Scientist: The binder covers a surface of strands and loops, both charged and hydrophobic, on a YhcH/YjgK/YiaL family protein from Mycoplasmopsis agassizii.

The target sequence is: MIIDKLSNLSRYKSIDKNFAKAVEYIEKTDLSKLGYGKFEISGSDIFLLKMEVDTYDYESSQYEVHNVYADLHISQDSDEVHFFERGELMERTKMEYDKNGDVALYELDSTRNKLQPLVGEFIFFWPGEAHAPKTTDKIRKMDKIIIKINTEKR

The starting minibinder is: MTVRELAEEKIEEFAAELEEEEGITLSDEELPEFAEELPDYLQADGADAAILLRKKRKEEDMSEEEYERFVRIVQRALKMFARQPRQ

This is the structural model for those sequences.
């Protein structure tokens, strides 16, 4: 997991080849001008989701674990909380792994790692890391930008 | 243009592509129902899409074959309606 200023993205380009391509796209693109939808940056290897979502509150929030794609969250709301945990510490399955969504869901049994990136910051999760995004004090609408990055070699 | 407007504008083109690429024909009853649901899938992340698919399966009491068919329909739509980012 990485949390930093969006202006520092280039610091991390060496961690993965597709991550480096995603950084180059972000550096050249005004994301605020994108409409809602799914945008292919590099076929199925790198794509961007821009959405308006319903948030979870602390009682309804849940851990996600992805097997294929890493998550690069570009903060759109400074009140959004992400919980983080090592995937191997997940205990109570809420939804078994679904290959179509590349996701398994787990109950929010641990809140020891609470992260709150400000607007102008990002948070990055590797495949296998558990994260509980889209959490706010009260359920409401919120904009989200997520870049999904296939970090597996082909 | 909104995701809903795009879906409404292109739903017939989607139905033709679905038949050509997947060999799936939507019935006269299925097509308008899917057109209403499509914007929700186009705006979902992977987790929310998986939740929507499981909810749909339960609501319709789908067999495994019916569910696999529906997943193929949704996946084709997600592929066709993927946008290219502006340069």
């Amino acid at each position: 997991m990485i949390i930093d200023k969006l202006s520092n993205l280039s610091r991390y380009k060496s961690i993965d080849k597709n991550f480096a391509k995603a950084v180059e796209y972000i550096e050249k693109t005004d994301l605020s001008k994108l409409g809602y939808g799914k945008f292919e940056i590099s076929g199925s290897d790198i794509f961007l989701l821009k959405m308006e979502v319903d948030t979870y509150d602390y009682e309804s929030s849940q851990y996600e674990v992805h097997n294929v794609y890493a998550d690069l969250h570009i903060s759109q709301d400074s009140d959004e909380v992400h919980f983080f945990e090592r995937g191997e510490l997940m205990e109570r399955t809420k939804m078994e792994y679904d290959k179509n969504g590349d996701v398994a869901l787990y109950e929010l049994d641990s809140t020891r790692n609470k992260l709150q990136p400000l607007v102008g910051e990002f948070i990055f999760f590797w495949p296998g890391e558990a994260h509980a995004p889209k959490t706010t004090d009260k359920i409401r609408k919120m904009d989200k930008i997520i870049i999904k990055i296939n970090t597996e070699k082909r | 243009m909104t995701v809903r407007e795009l879906a409404e504008e292109k739903i017939e083109e989607f139905a033709a592509e679905l038949e050509e690429e997947e060999g799936i024909t939507l019935s006269d009853e299925e097509l308008p129902e899917f057109a209403e649901e499509l914007p929700d899938y186009l705006q979902a992340d992977g987790a929310d899409a998986a939740i929507l698919l499981r909810k749909k399966r339960k609501e319709e009491d789908m067999s495994e074959e019916e569910y696999e068919r529906f997943v193929r329909i949704v996946q084709r739509a997600l592929k066709m309606f993927a946008r290219q980012p502006r340069q």

Colleague: Its third helix and C-terminal tail make most of the contact. All structures and binding changes here are computed, not observed. Each mutant is compared with the working design, the best binder so far.

Scientist: What do the binder edits V3T, Y67N and A82Q do to binding?

Colleague: They are predicted to weaken it greatly, so we keep the starting design. V3 has no lasting target contact, Y67 grazes target D98 and N100, and A82 grazes target K38. The mutant cannot be placed reliably, and no single edit can be blamed.

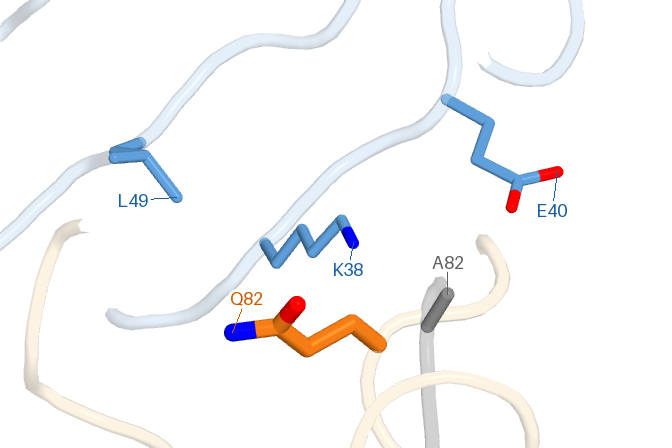
A82Q near target K38, E40 and L49, overlaid on the earlier pose, with the old side chain gray, the new one orange and target residues blue. In every panel, a dashed line is a polar contact in that particular model; the discussion ignores those that don't recur across predictions.

Scientist: Does the binder attach better after A7V?

Colleague: Yes, in the prediction, and this becomes the working design. Neither residue at this first-helix position has steady contact with the target. Binder P85 newly meets target I41, but the contacts don't explain how the edit helps.

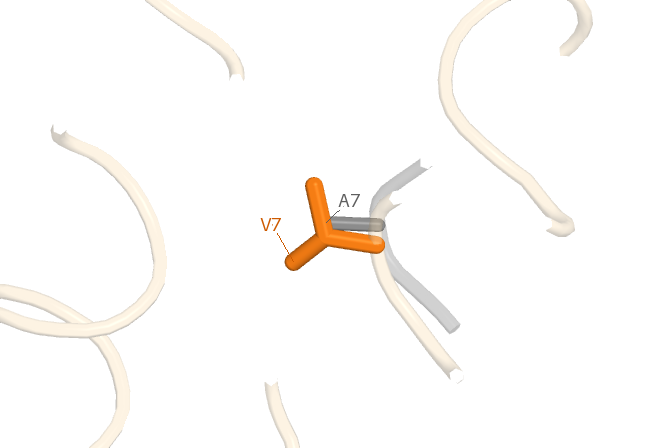
A7V, with no target residue close enough to draw.

Scientist: What happens to affinity with D48W and R83M?

Colleague: Predicted affinity falls sharply, and both are dropped. D48, in the third helix, forms a salt bridge with target K134 and hydrogen-bonds to Y56. R83, in the tail, rests on target F39 and bonds to the backbone of Y36, K38 and E40. Both edits remove a charge, and with the mutant's position uncertain, either could be responsible.

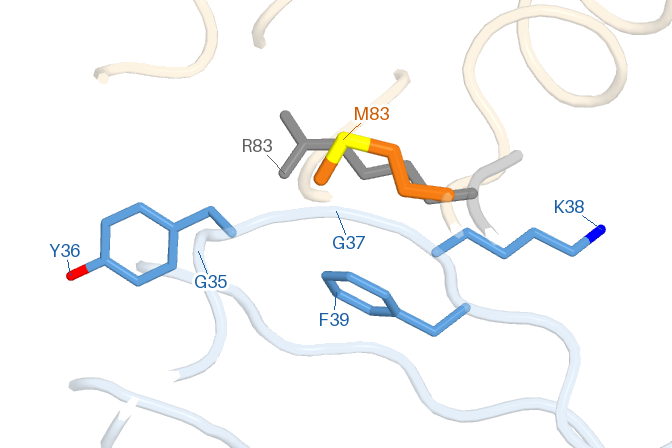
R83M beside target Y36, G37, K38 and F39.

Scientist: How does A50V affect binding?

Colleague: It strengthens modelled binding greatly and joins the working design. In the third helix, alanine touches target M95, while valine also reaches D98 and N100. Binder Q75 gains a hydrogen bond to the N100 backbone too. The extra methyl groups probably fill spare room against this target loop.

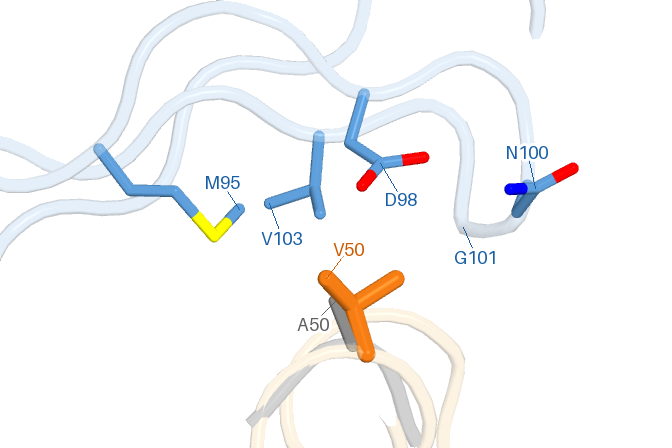
A50V beside target M95, D98 and N100.

Scientist: Is attachment better with A44F, A47T and R83L?

Colleague: No, it is predicted to be far poorer, so none is kept. F44, like alanine, only brushes target M51. T47 retains contact with target E64 and V103 and adds a hydrogen bond to E64, while L83 preserves the backbone pairing with target K38 and E40. Binder Q75 loses its hydrogen bond, but the contacts identify no clear culprit.

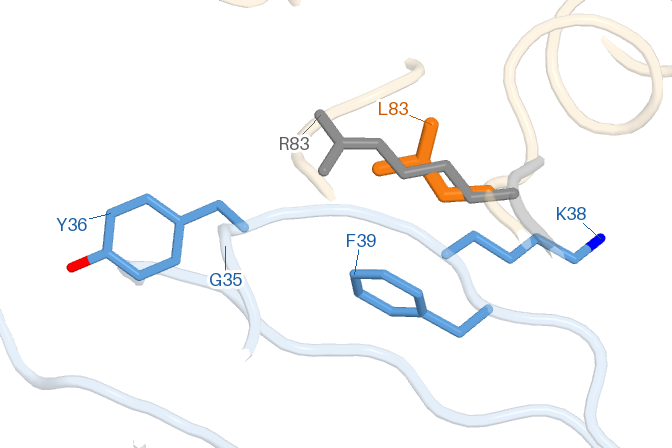
R83L near target Y36, K38 and F39.

Scientist: What happens to affinity with A44F alone?

Colleague: Computed affinity drops steeply, and the edit is discarded. Alanine sits in the loop before the third helix, just touching target M51. With phenylalanine, no dependable binding position emerges. A rigid ring may not fit there, which could also account for the previous mutant's loss.

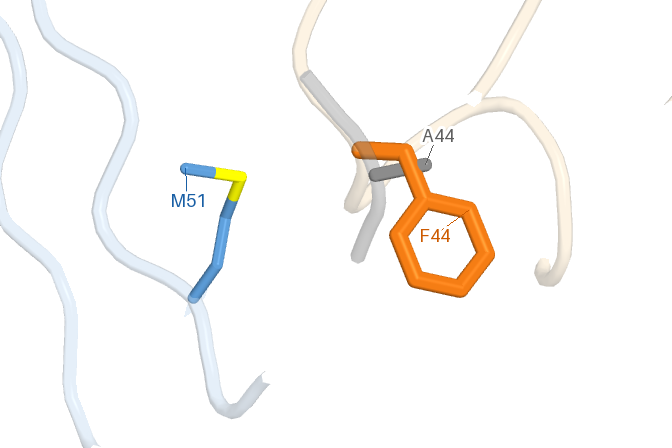
A44F beside target M51.

Scientist: What does Q43R do to binding?

Colleague: It weakens predicted binding considerably, so Q43 stays. This second-helix glutamine skims target Y36, M51, E52 and V53. Arginine no longer reaches Y36 and forms no salt bridge with E52. Binder V50 and Q75 also lose target N100, suggesting a shift across the interface.

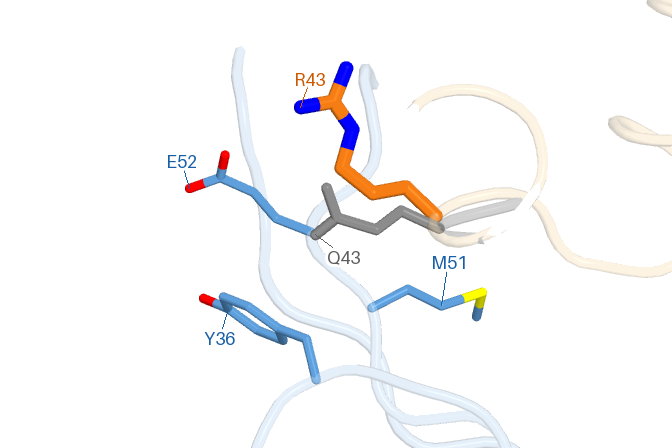
Q43R near target Y36, M51 and E52.

Scientist: Does it attach better after V50A, A82Q and P85E?

Colleague: No, much less well in the model, and all are dropped. V50A undoes the earlier gain. In the tail, A82 lies against target K38 and E40, and P85 against Y25, E40 and I41. A glutamate might repel E40, but the mutant's placement is too uncertain to tell.

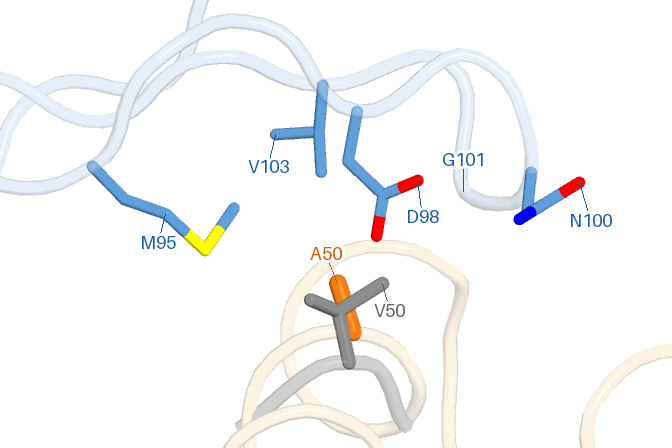
V50A near target M95, D98 and N100.

Scientist: How does affinity respond to A44M, Q75I and A82V?

Colleague: Predicted affinity rises, and all enter the working design. M44 lightly touches target L49 as well as M51. In the fourth helix, I75 trades the hydrogen bond for packing against target N100. V82 adds target F39 to its neighbors K38 and E40, and binder L78 gains a backbone hydrogen bond to K38. Added hydrophobic contact may outweigh losses such as binder M83's predecessor R83 releasing target E40, though the credit cannot be divided among the edits.

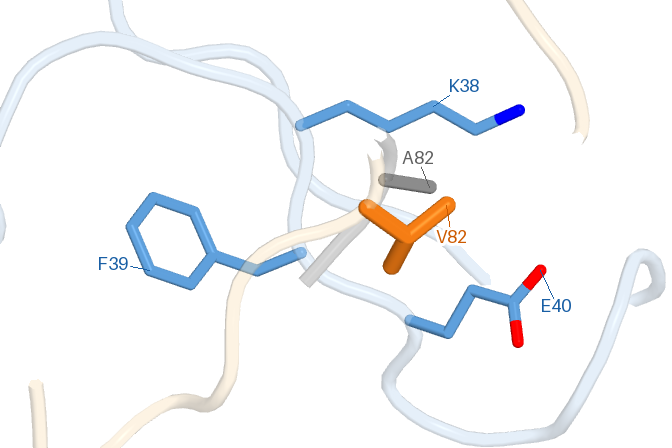
A82V against target K38, F39 and E40.

Scientist: What do V50K, V71T and L78N do to binding?

Colleague: They weaken it greatly in the prediction, so none stays. K50 forms a salt bridge with target D98, but binder R54 loses its own bridge to that residue. In the fourth helix, T71 gives up valine's contact with target N100, and N78 lacks the backbone bond to target K38. The new charge pair seems poor compensation.

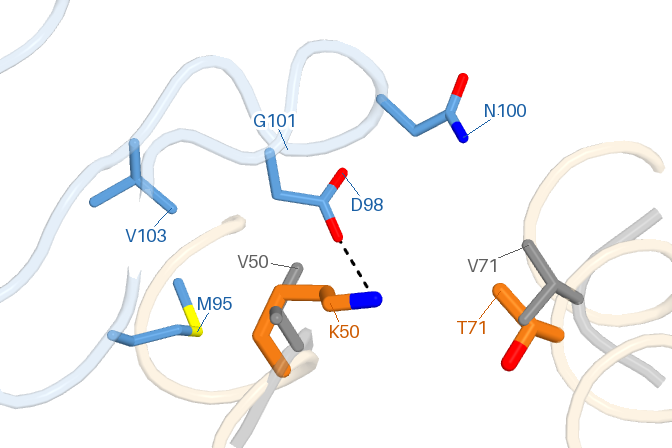
V50K and V71T near target M95, D98 and N100.

Scientist: Does Q43L make the binder attach better?

Colleague: No, it is expected to attach about as before, and Q43 remains. Leucine settles against target Y36 but loses glutamine's glancing contacts with M51 and E52, perhaps an even trade.

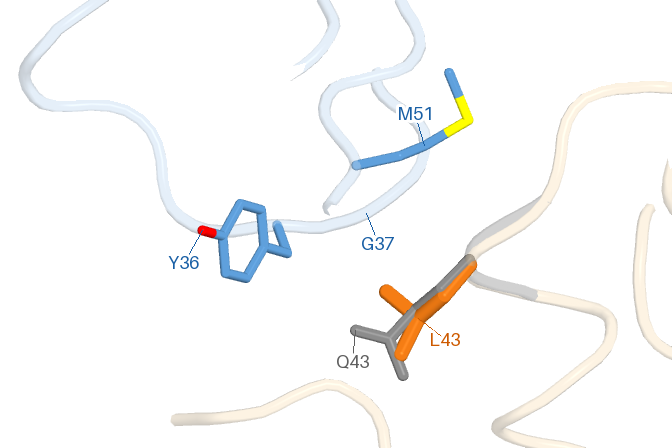
Q43L near target Y36, G37 and M51.

Scientist: What happens to affinity with A47V, D48Y and R54M?

Colleague: Modelled affinity falls a long way, and these third-helix edits are discarded. A47 nestles against target E64 and V103, while D48 and R54 form salt bridges with target K134 and D98. Tyrosine and methionine cannot make those bridges, and valine may crowd the site. With no trustworthy placement, these remain possibilities.

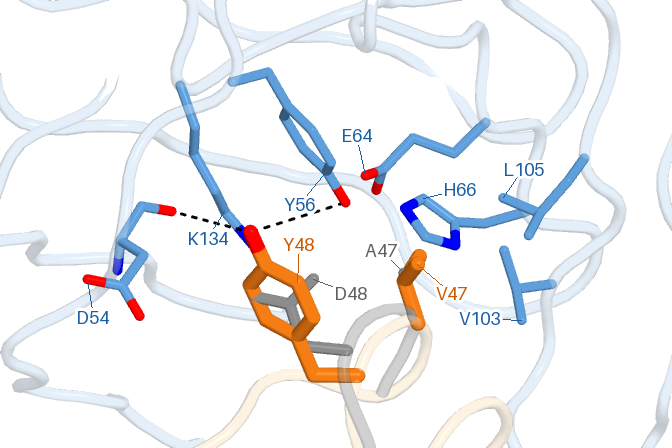
A47V and D48Y near target Y56, E64, V103 and K134.

Scientist: What is the effect of V71R on binding?

Colleague: Predicted binding is much weaker, so V71 stays. Arginine abandons valine's contact with target N100 and pairs with D98, while binder R54 again loses its bridge. As with K50, a new positive charge appears to compete for a partner already taken.

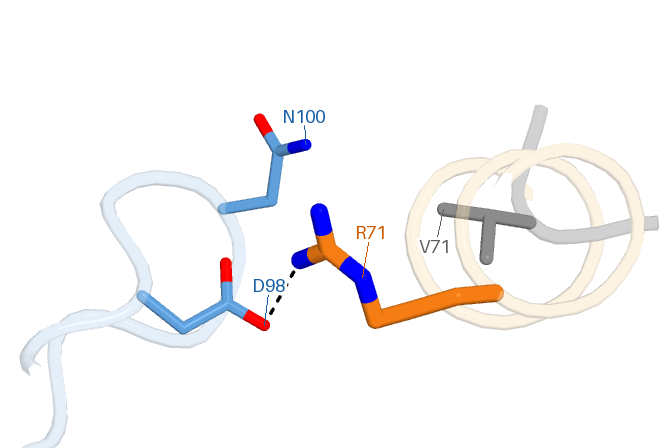
V71R beside target D98 and N100.

Scientist: Is attachment better after V50L and Q84F?

Colleague: No, it is computed to be far worse, and neither is kept. L50 adds target G101 to M95 and D98. In the tail, F84 lies against target E40, whereas glutamine grazes F39, and binder V82 loses F39. Leucine may be too large, or the ring may disturb the tail.

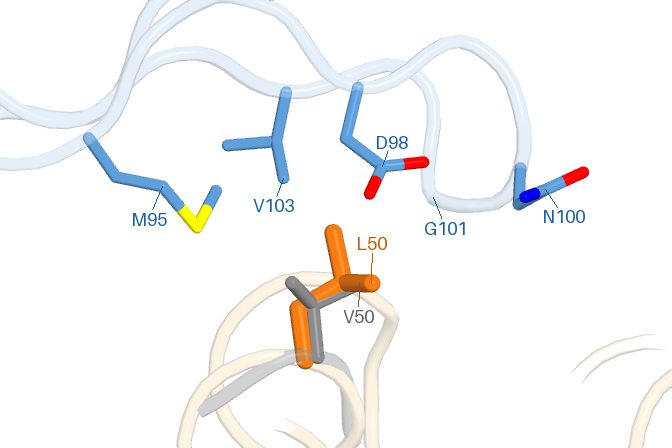
V50L near target M95, D98 and G101.

Scientist: What happens to affinity when A47M is introduced?

Colleague: Predicted affinity falls, so alanine stays. Methionine retains target E64 and V103 and extends to Y56 and L105. Touching more need not mean fitting better: the longer side chain may keep the helix from seating closely.

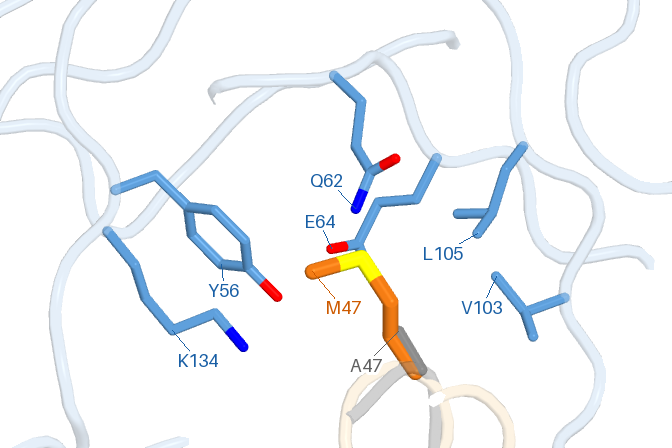
A47M among target Y56, E64, V103 and L105.

Scientist: And what does A47P do to binding?

Colleague: It weakens modelled binding and is dropped. Proline keeps target E64 and V103 and adds H66, but its ring is bulkier than alanine and constrains the backbone. Along with the other substitutions here, this suggests a site with little spare room.

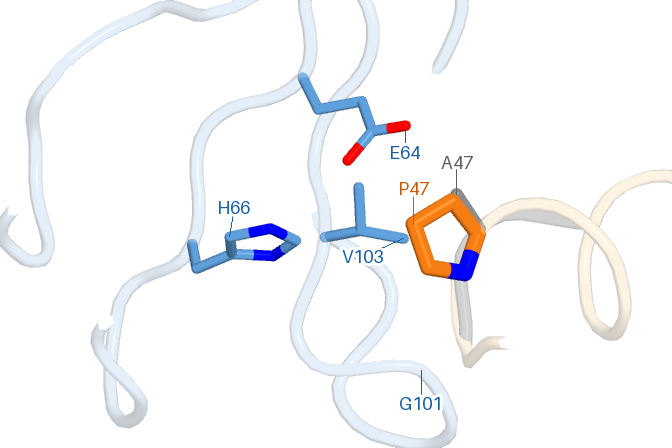
A47P near target E64, H66 and V103.

Scientist: Does the binder attach better after L78A and R83M?

Colleague: Yes, it is predicted to, and both are kept. A78 preserves the backbone bond to target K38, which needs no large side chain. M83 loses arginine's bond to target Y36, but lies against G37 and F39 and still pairs with the K38 backbone. Binder P85 gains target L34 and F39. The tail may fit more snugly, though neither edit is isolated. This also points toward D48W in the earlier loss with R83M, albeit in a different background.

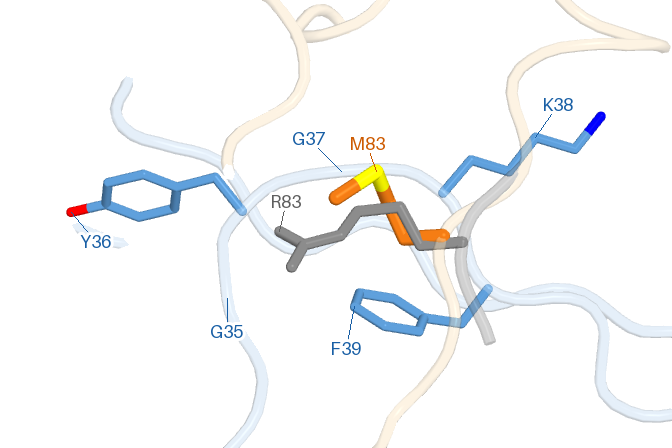
R83M beside target Y36, G37, K38 and F39.

Scientist: Which design is best overall?

Colleague: That last mutant, carrying A7V, A44M, A50V, Q75I, L78A, A82V and R83M. It is predicted to bind far better than the start, with a confidently modelled interface.

Its sequence is: MTVRELVEEKIEEFAAELEEEEGITLSDEELPEFAEELPDYLQMDGADAVILLRKKRKEEDMSEEEYERFVRIVIRAAKMFVMQPRQ

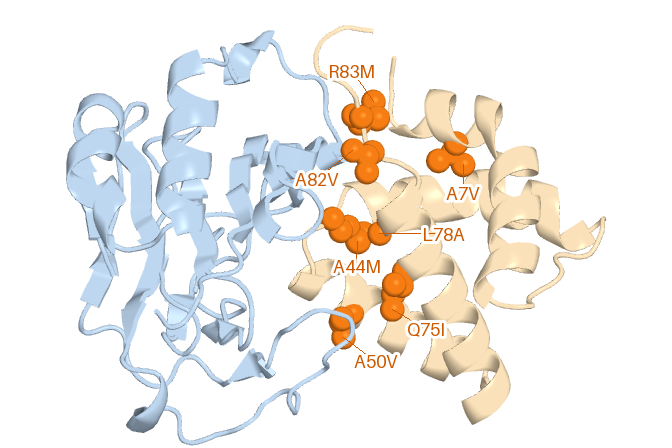
The final complex, with the target pale blue, the binder pale orange and side chains that differ from the start as orange spheres.

Scientist: So what does this target want from a binder?

Colleague: The predictions favor a closely fitted third helix: small alanine at 47 against target E64 and V103, valine at 50 against M95 and D98, and isoleucine at 51 against L105. Around these, binder D45 and D48 pair with target K134, and binder R54 with D98, though those charges are never edited alone.

They also favor hydrophobic binder residues at 71 and 75 beside target N100, and a tail whose V82, M83 and P85 cover target F39. Backbone hydrogen bonds from binder positions 78 and 83 hold target K38. Away from the interface, valine is preferred at binder position 7.

The changes to avoid in the binder are extra bulk or proline at 47, phenylalanine at 44, arginine at 43, and new positive charges that compete with R54 for target D98.